# Changes to a minibinder against a PadR-family domain

The target is a transcription regulator PadR N-terminal domain-containing protein from the Bacteroidota/Chlorobiota group, possibly represented here by a single domain.

Target sequence: MRTLTKLEEYVLLAILNLKENAYLVTIQEFLDKQAYNPLSFGTLHVLLRRLEHAELIKHYVGEATSKRGGKAIKYYELTKLGIEALKEIEKVNSAMWINFSELV

Starting minibinder, 87 residues: PPPPPPPSPRRQLMEQIRQKLMDLLELFPDDEDLSEDSLEDAQGRFLDIASTIINRYEDSPEAKQEAYDEALEFFDIFLEERRRRRQ

Computed backbone of the complex, before any changes:
């Protein structure tokens, strides 16, 4: 599996933090609020498609809000591969940051 | 017969987005094959344009998502029509 970009890492983390409320708009707004990277909707849309093709995330269609026959929202969740990718990143980061707090 | 009512604010919003799609896609001549990378780039640019419009008029994440989904449907319809014309 290829190394994830920082942006891919942040999108996976956003989906994790949003839990059962992760869809295109909420993911973008989460990332924007964190001020880590003002990711455009177009870029995020493309990235989500690529992450799903790589099987790091999957979508499910939420209940169409029965209230109005509204369109069902495409929600995202991490796959096992997506979670394992994040765990490996955290493991490497911990190793590389091992003495940071002591040295600054 | 009475005149038709004016379009709803939501309908006006989506018509504005559709017009921006047409403007963007005029940059791609009908007789040119578009690679998958070019189409992906065009879709991303279109969604960025749509976002400037949607975010001005919709407040809830759910309403924004519905507008984005409809905008993507415009894009898919256009690609289907372009493919038909080139055949």
């Amino acid at each position: 599996m290829r190394t994830l970009t920082k942006l891919e890492e942040y999108v996976l983390l956003a989906i994790l933090n949003l839990k059962e409320n992760a869809y295109l708009v909420t993911i973008q707004e989460f990332l924007d609020k964190q001020a880590y990277n003002p990711l455009s909707f177009g870029t995020l849309h493309v990235l989500l498609r690529r992450l799903e093709h790589a099987e790091l995330i999957k979508h499910y269609v939420g209940e169409a809000t029965s209230k109005r026959g509204g369109k069902a929202i495409k929600y995202y969740e991490l796959t096992k591969l997506g979670i394992e990718a994040l765990k490996e990143i955290e493991k490497v980061n911990s190793a590389m940051w091992i003495n940071f707090s002591e040295l600054v | 017969p009475p005149p038709p009512p004016p379009p709803s604010p939501r309908r006006q919003l989506m018509e504005q987005i559709r017009q921006k799609l047409m403007d963007l896609l005029e940059l791609f001549p009908d007789d040119e094959d578009l690679s998958e990378d070019s189409l992906e780039d065009a879709q991303g640019r279109f969604l960025d344009i749509a976002s400037t419009i949607i975010n001005r008029y919709e407040d809830s994440p759910e309403a924004k998502q519905e507008a984005y989904d409809e905008a993507l449907e415009f894009f898919d319809i256009f690609l289907e029509e372009r493919r038909r014309r080139r055949q």

The site spanned two neighboring surfaces. Binder helix 2 lay against the target's S40, F41, G42, H45, V46, R49 and R50, while binder helix 3 lay mainly against the target's Y23, L24, V25, E29, K71 and I73.

All structures and outcomes here were computed, and none was measured experimentally. Each design was made from the best design so far and compared with it, and every change refers to a binder residue.

## Design 1: E62R + Y68F

On helix 3, E62 had rested against target I73, and Y68 against target L24, V25 and F41. The pair came out ahead in the prediction and was carried forward. R62 kept I73 and formed hydrogen bonds to the target's K71 backbone and, through its own backbone, to target Y23. F68 kept V25 and F41. Arginine's reach or the removal of a hydroxyl from a nonpolar patch may have helped.

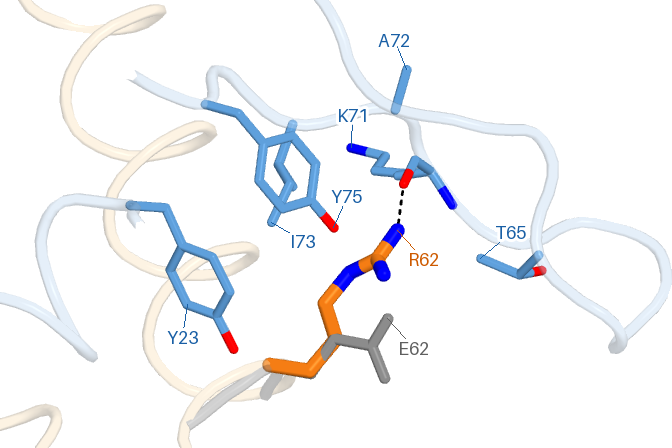
E62R near target Y23, K71, I73 and Y75, with the old side chain gray, the new one orange and target residues blue. Each close-up shows one of several predicted models, with close polar atoms joined by dashes; a bond that most other predictions lack is treated as absent in the text.

## Design 2: P29E + D30G + A50I

Loop residues P29 and D30 and helix 2 residue A50 had no lasting contact with the target. The prediction was essentially unchanged, and the changes were dropped. The new residues also stayed clear, and although binder E66 and D69 now met target I73, no net benefit followed.

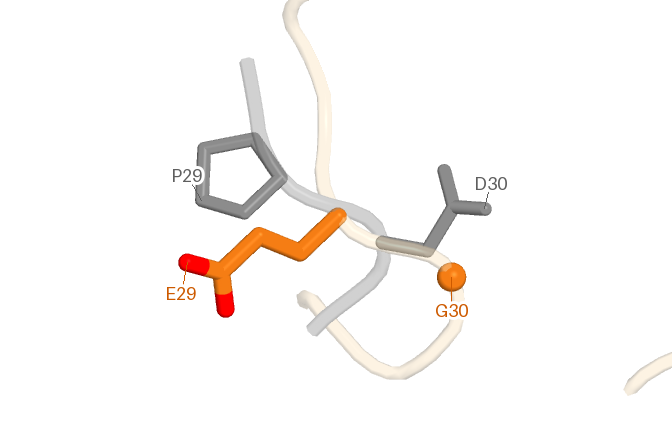
P29E and D30G, with no target residue close enough to draw.

## Design 3: D69F

D69, on helix 3, had only grazed target A72 and I73. Replacing it produced a large predicted loss and was rejected. F69 lay against target K71, and binder F68 reached target L24. The added contacts do not explain the loss, though a bulky ring may fit poorly beside the target's loop and strand.

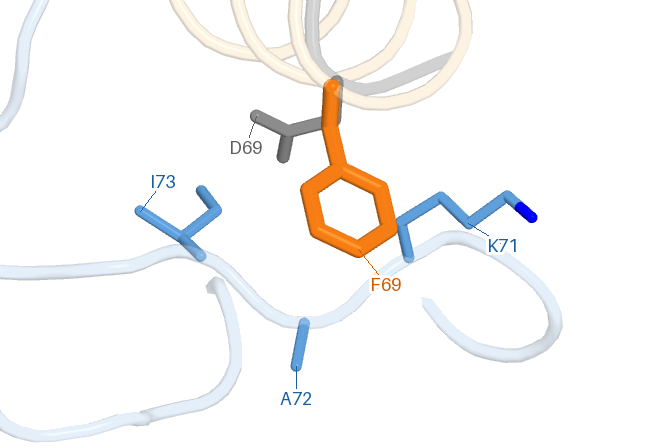
D69F beside target K71, A72 and I73.

## Design 4: E40L + L47F + R62L

On helix 2, E40 had touched target V46 and formed a salt bridge with R50, while L47 touched target H45. R62 had contacted target Y23, I73 and the K71 backbone. The design performed about equally in silico and was not kept. L40 met target V46 and R49, F47 added L24, and L62 lay against Y23 and I73. This nonpolar packing may have offset losing the salt bridge, the K71 hydrogen bond and binder L72's contact with target H45.

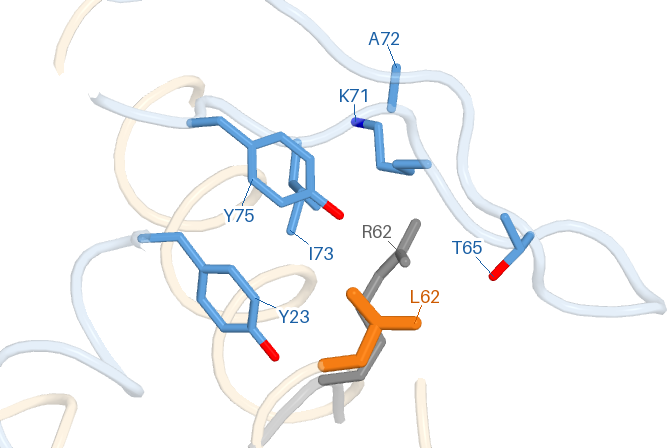
R62L near target Y23, K71, I73 and Y75.

## Design 5: E26D + D76N

Neither E26 on helix 1 nor D76 on helix 3 had engaged the target steadily. The pair was computed to be unfavorable and was discarded. Their replacements made no steady contacts either, so the interface offers no explanation.

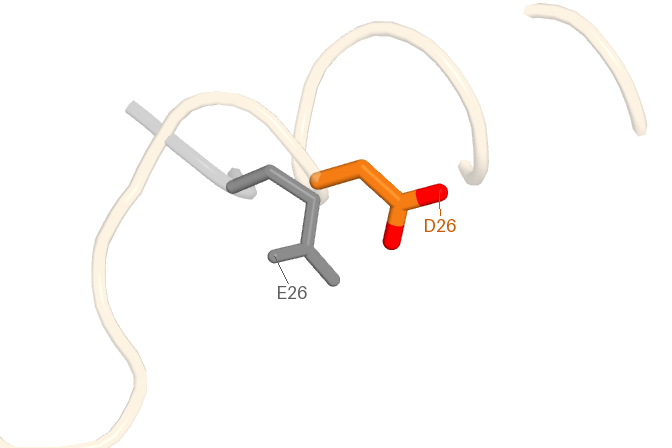
E26D, with no target residue near enough to show.

## Design 6: P61R

P61, on helix 3, had leaned on target Y23. This single change gave a predicted gain and was carried forward. R61 extended along target Y23, V25 and E29 and formed a salt bridge with E29, probably benefiting from a long chain that ends in a complementary charge. Binder E66 and D69 also gained target I73, and F68 gained target L24, while R62 lost its backbone bond to Y23.

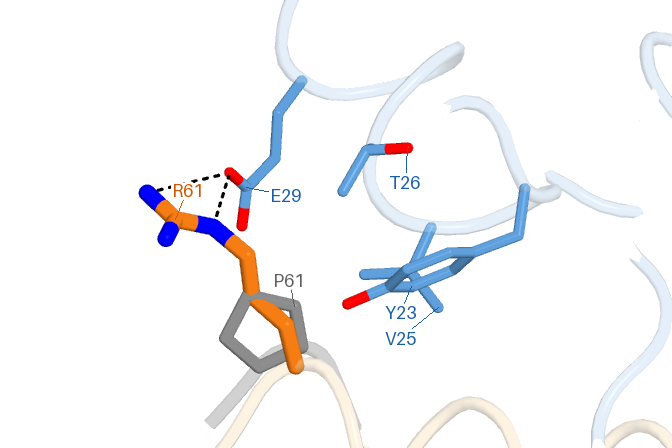
P61R with target Y23, V25, T26 and E29.

## Design 7: Q65G

Q65, on helix 3, had nestled among target Y23, L24, V25 and I73, hydrogen bonding to the L24 and V25 backbone. The glycine version underperformed in silico and was set aside. G65 scarcely reached the target, binder R61 lost target Y23, and D69 lost target I73. Removing the side chain likely cost both packing and a polar anchor.

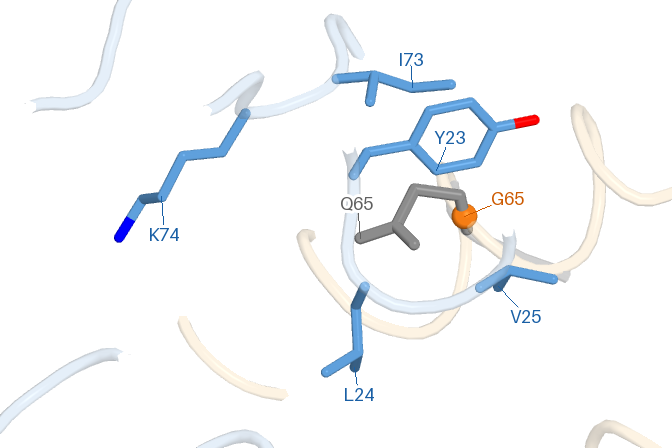
Q65G among target Y23, L24, V25 and I73.

## Design 8: Q43H + D48T + E66K

On helix 2, Q43 had hydrogen bonded to target H45 and R49, and D48 to target S40 and the G42 backbone. E66, on helix 3, had touched target K71 and I73. The design fell far behind in the prediction and was abandoned. No reliable bound arrangement emerged. Disrupted hydrogen bonds or a new positive charge beside target K71 could have contributed, but no change was tested alone.

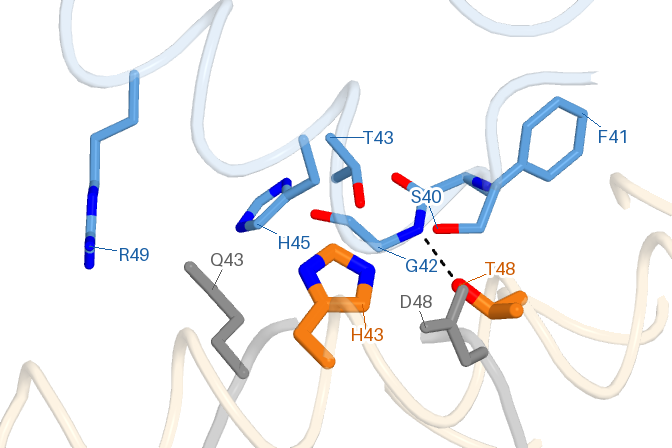
D48T and Q43H near target S40, G42, H45 and R49.

## Design 9: R61P + Q65N

R61 had lain along target Y23 and V25 and paired with E29, while Q65 bonded to the target's L24 and V25 backbone. The result was a predicted loss, and both changes were dropped. P61 kept Y23 and V25 but lost the salt bridge. The shorter N65 kept its bond to V25 but no longer reached L24 or I73. Design 6 suggests the return to proline mattered, leaving asparagine's share uncertain.

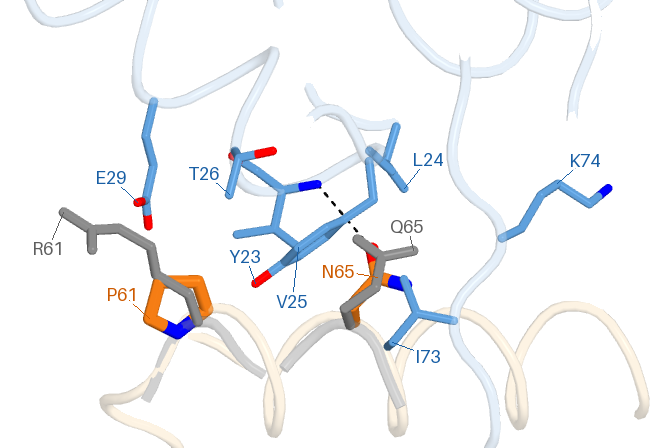
Q65N and R61P beside target Y23, L24, V25, E29 and I73.

## Design 10: L27T + L47V + E66Q

L27, on helix 1, had made no steady target contact. L47 had touched target G42 and H45, and E66 target K71 and I73. This combination outperformed the best design so far in silico and replaced it.

T27 stayed off the interface, V47 added target F41, and Q66 added a hydrogen bond to the target's K71 backbone, while binder D69 lost target I73. Compact valine may sit better over G42, and glutamine can donate a hydrogen bond where glutamate normally cannot. The credit could not be divided among the changes.

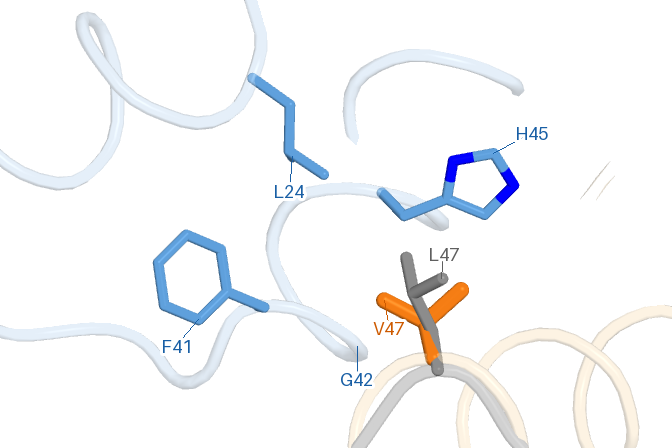
L47V with target L24, F41, G42 and H45.

## Design 11: Q65G + D69F

Q65 had bonded to the target's L24 and V25 backbone, and D69 by now bonded to the backbone of target K74. Changing both was computed to be strongly unfavorable, and neither change was retained. The binder could not be placed with confidence, plausibly because helix 3 lost backbone anchors while gaining an awkward ring.

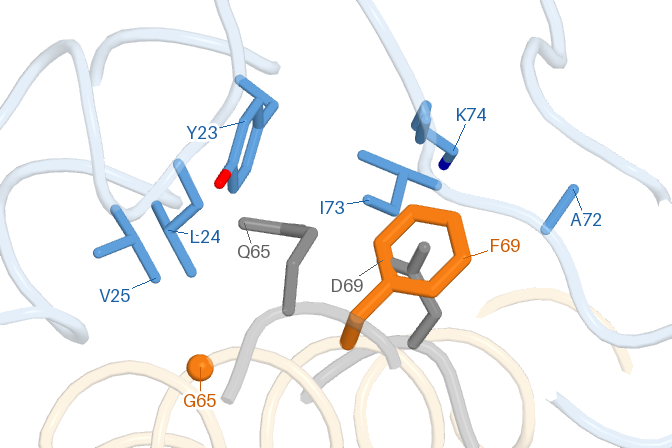
Q65G and D69F near target Y23, L24, V25, I73 and K74.

## Design 12: E40D + D69F + A71G

E40 had touched target V46 and paired with R50, D69 had bonded to the target's K74 backbone, and binder A71, on helix 3, had no steady contact. A large predicted loss followed, and the design was discarded.

D40 paired with target R49, binder D41 took over R50, F69 met target K71 and I73, and G71 stayed clear. Binder V47, S51 and R61 lost target H45, F41 and Y23, respectively, suggesting a shifted interface. D69F was the likeliest cause, given design 3, though the others may have contributed.

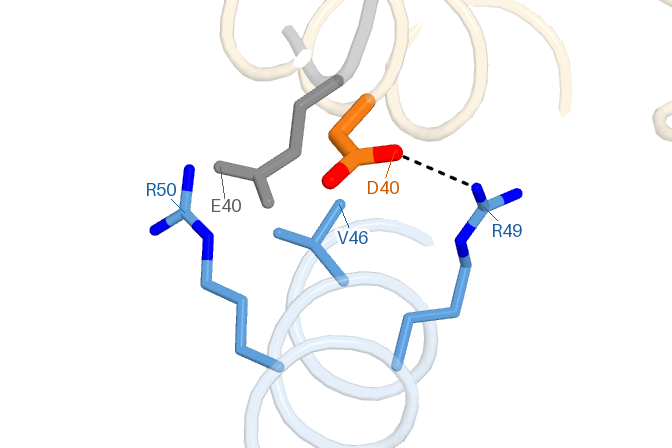
E40D beside target V46, R49 and R50.

## Design 13: D69F

This change removed the aspartate bonded to the target's K74 backbone. In silico it underperformed badly and was rejected. No dependable complex was obtained. Since design 3 suffered without having that bond to lose, poor accommodation of phenylalanine seems the more general explanation.

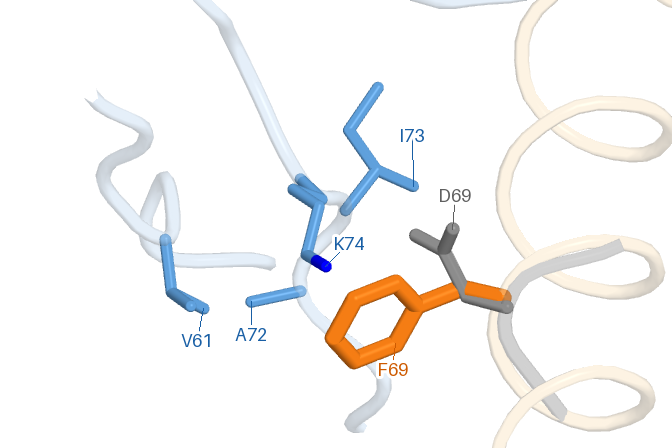
D69F laid onto the earlier design's pose, near target V61, A72, I73 and K74.

## Design 14: Q65G

Q65 had still been touching target Y23, L24, V25 and I73 and bonding to the L24 and V25 backbone. The change came out behind in the prediction and was not adopted. Glycine made only glancing contact, and binder R61 again lost target Y23, suggesting that glutamine also helped seat its neighbor.

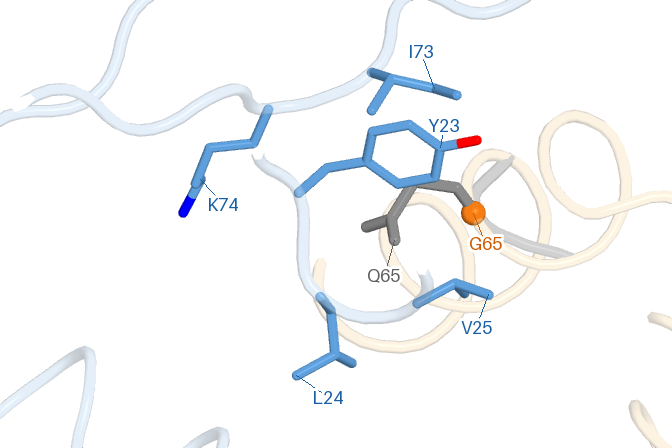
Q65G near target Y23, L24, V25, I73 and K74.

## Design 15: R10Y

R10, on helix 1, had no persistent target contact. The change was computed to be neutral and was not kept. Y10 likewise stayed away, which probably explains the indifference.

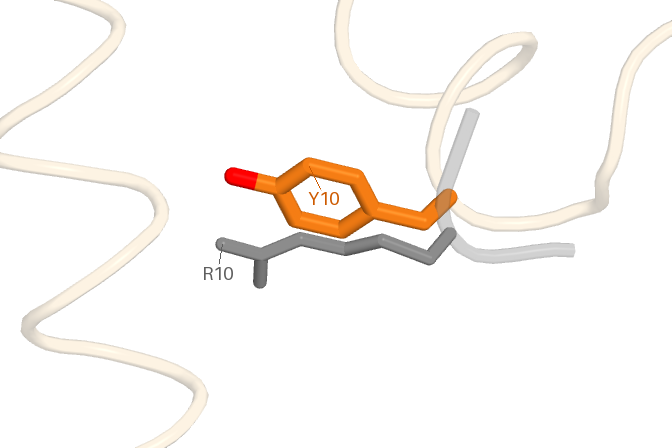
R10Y, with no target residue within drawing range.

## Design 16: M22L

M22, also on helix 1, had not touched the target steadily. The prediction stayed about level, so methionine remained. L22 made no contact of note either, as expected of a conservative swap outside the interface.

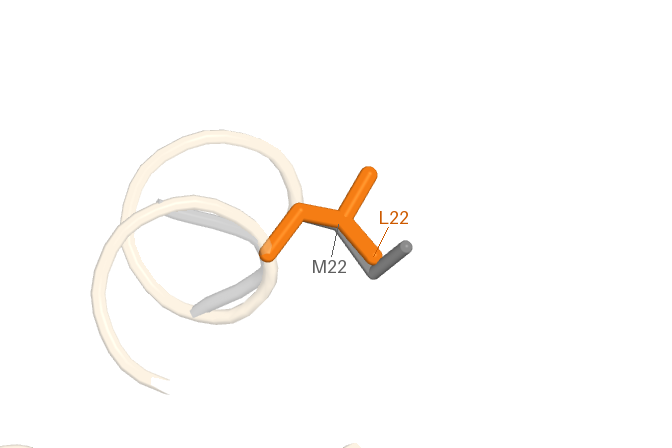
M22L, with no target residue close enough to appear.

## Design 17: V47L + D69F

V47 had sat against target F41, G42 and H45, and D69 had bonded to the target's K74 backbone. The pair came out far behind in the prediction and was dropped. Its binding position was uncertain. D69F alone had done the same in design 13, so this revealed little about leucine.

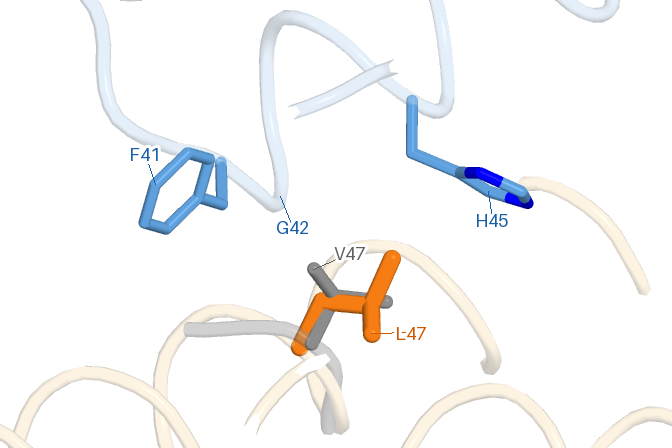
V47L beside target F41, G42 and H45.

## Design 18: V47L + F68L

V47 had contacted target F41, G42 and H45, and F68 had covered target L24, V25 and F41. These changes were computed to be unfavorable and were left out. L47 kept valine's partners, whereas L68 retained only F41. Reduced coverage of the nonpolar patch was a likely cause, though neither change was isolated.

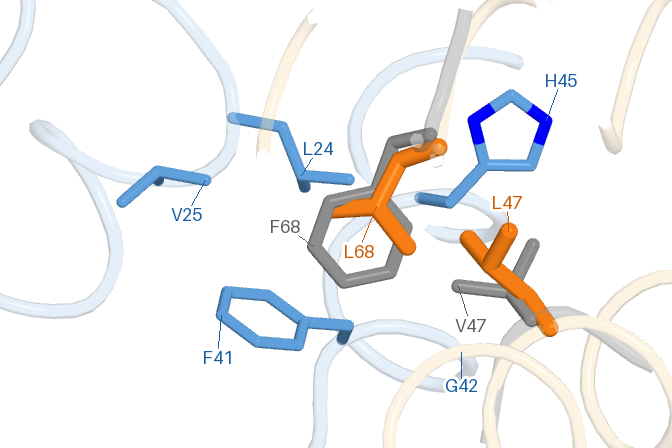
V47L and F68L with target L24, V25, F41, G42 and H45.

## What the predictions favor at this site

Design 10 was the best overall, far ahead of the start in the prediction and with a confidently modelled interface. It carried L27T + L47V + P61R + E62R + E66Q + Y68F.

Final sequence: PPPPPPPSPRRQLMEQIRQKLMDLLETFPDDEDLSEDSLEDAQGRFVDIASTIINRYEDSRRAKQQAFDEALEFFDIFLEERRRRRQ

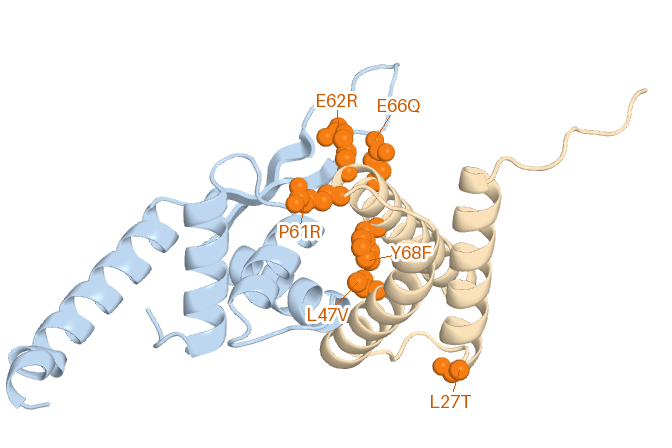
The final complex, with the target pale blue, the binder pale orange and side chains that differ from the start as orange spheres.

On helix 3, the predictions favor arginine at 61 to reach target E29, glutamine at 65 to bond with the target's L24 and V25 backbone, and a small polar residue such as aspartate at 69 beside target K74. These positions have support from single changes. Combined changes point to phenylalanine at 68 over target L24, V25 and F41, glutamine at 66 by the target's K71 backbone, and a long side chain at 62 against target I73.

On helix 2, the favored arrangement has a compact nonpolar residue at 47 over target F41, G42 and H45. Around it are polar partners, never tested singly: Q43 for target H45, D48 for target S40 and G42, and E40 for target R50.

The predictions argue most clearly against phenylalanine at 69 and glycine at 65. They also caution against shortening 61 or 68 and against altering 43, 48 and 66 together. Changes confined to positions outside the interface brought no predicted gain.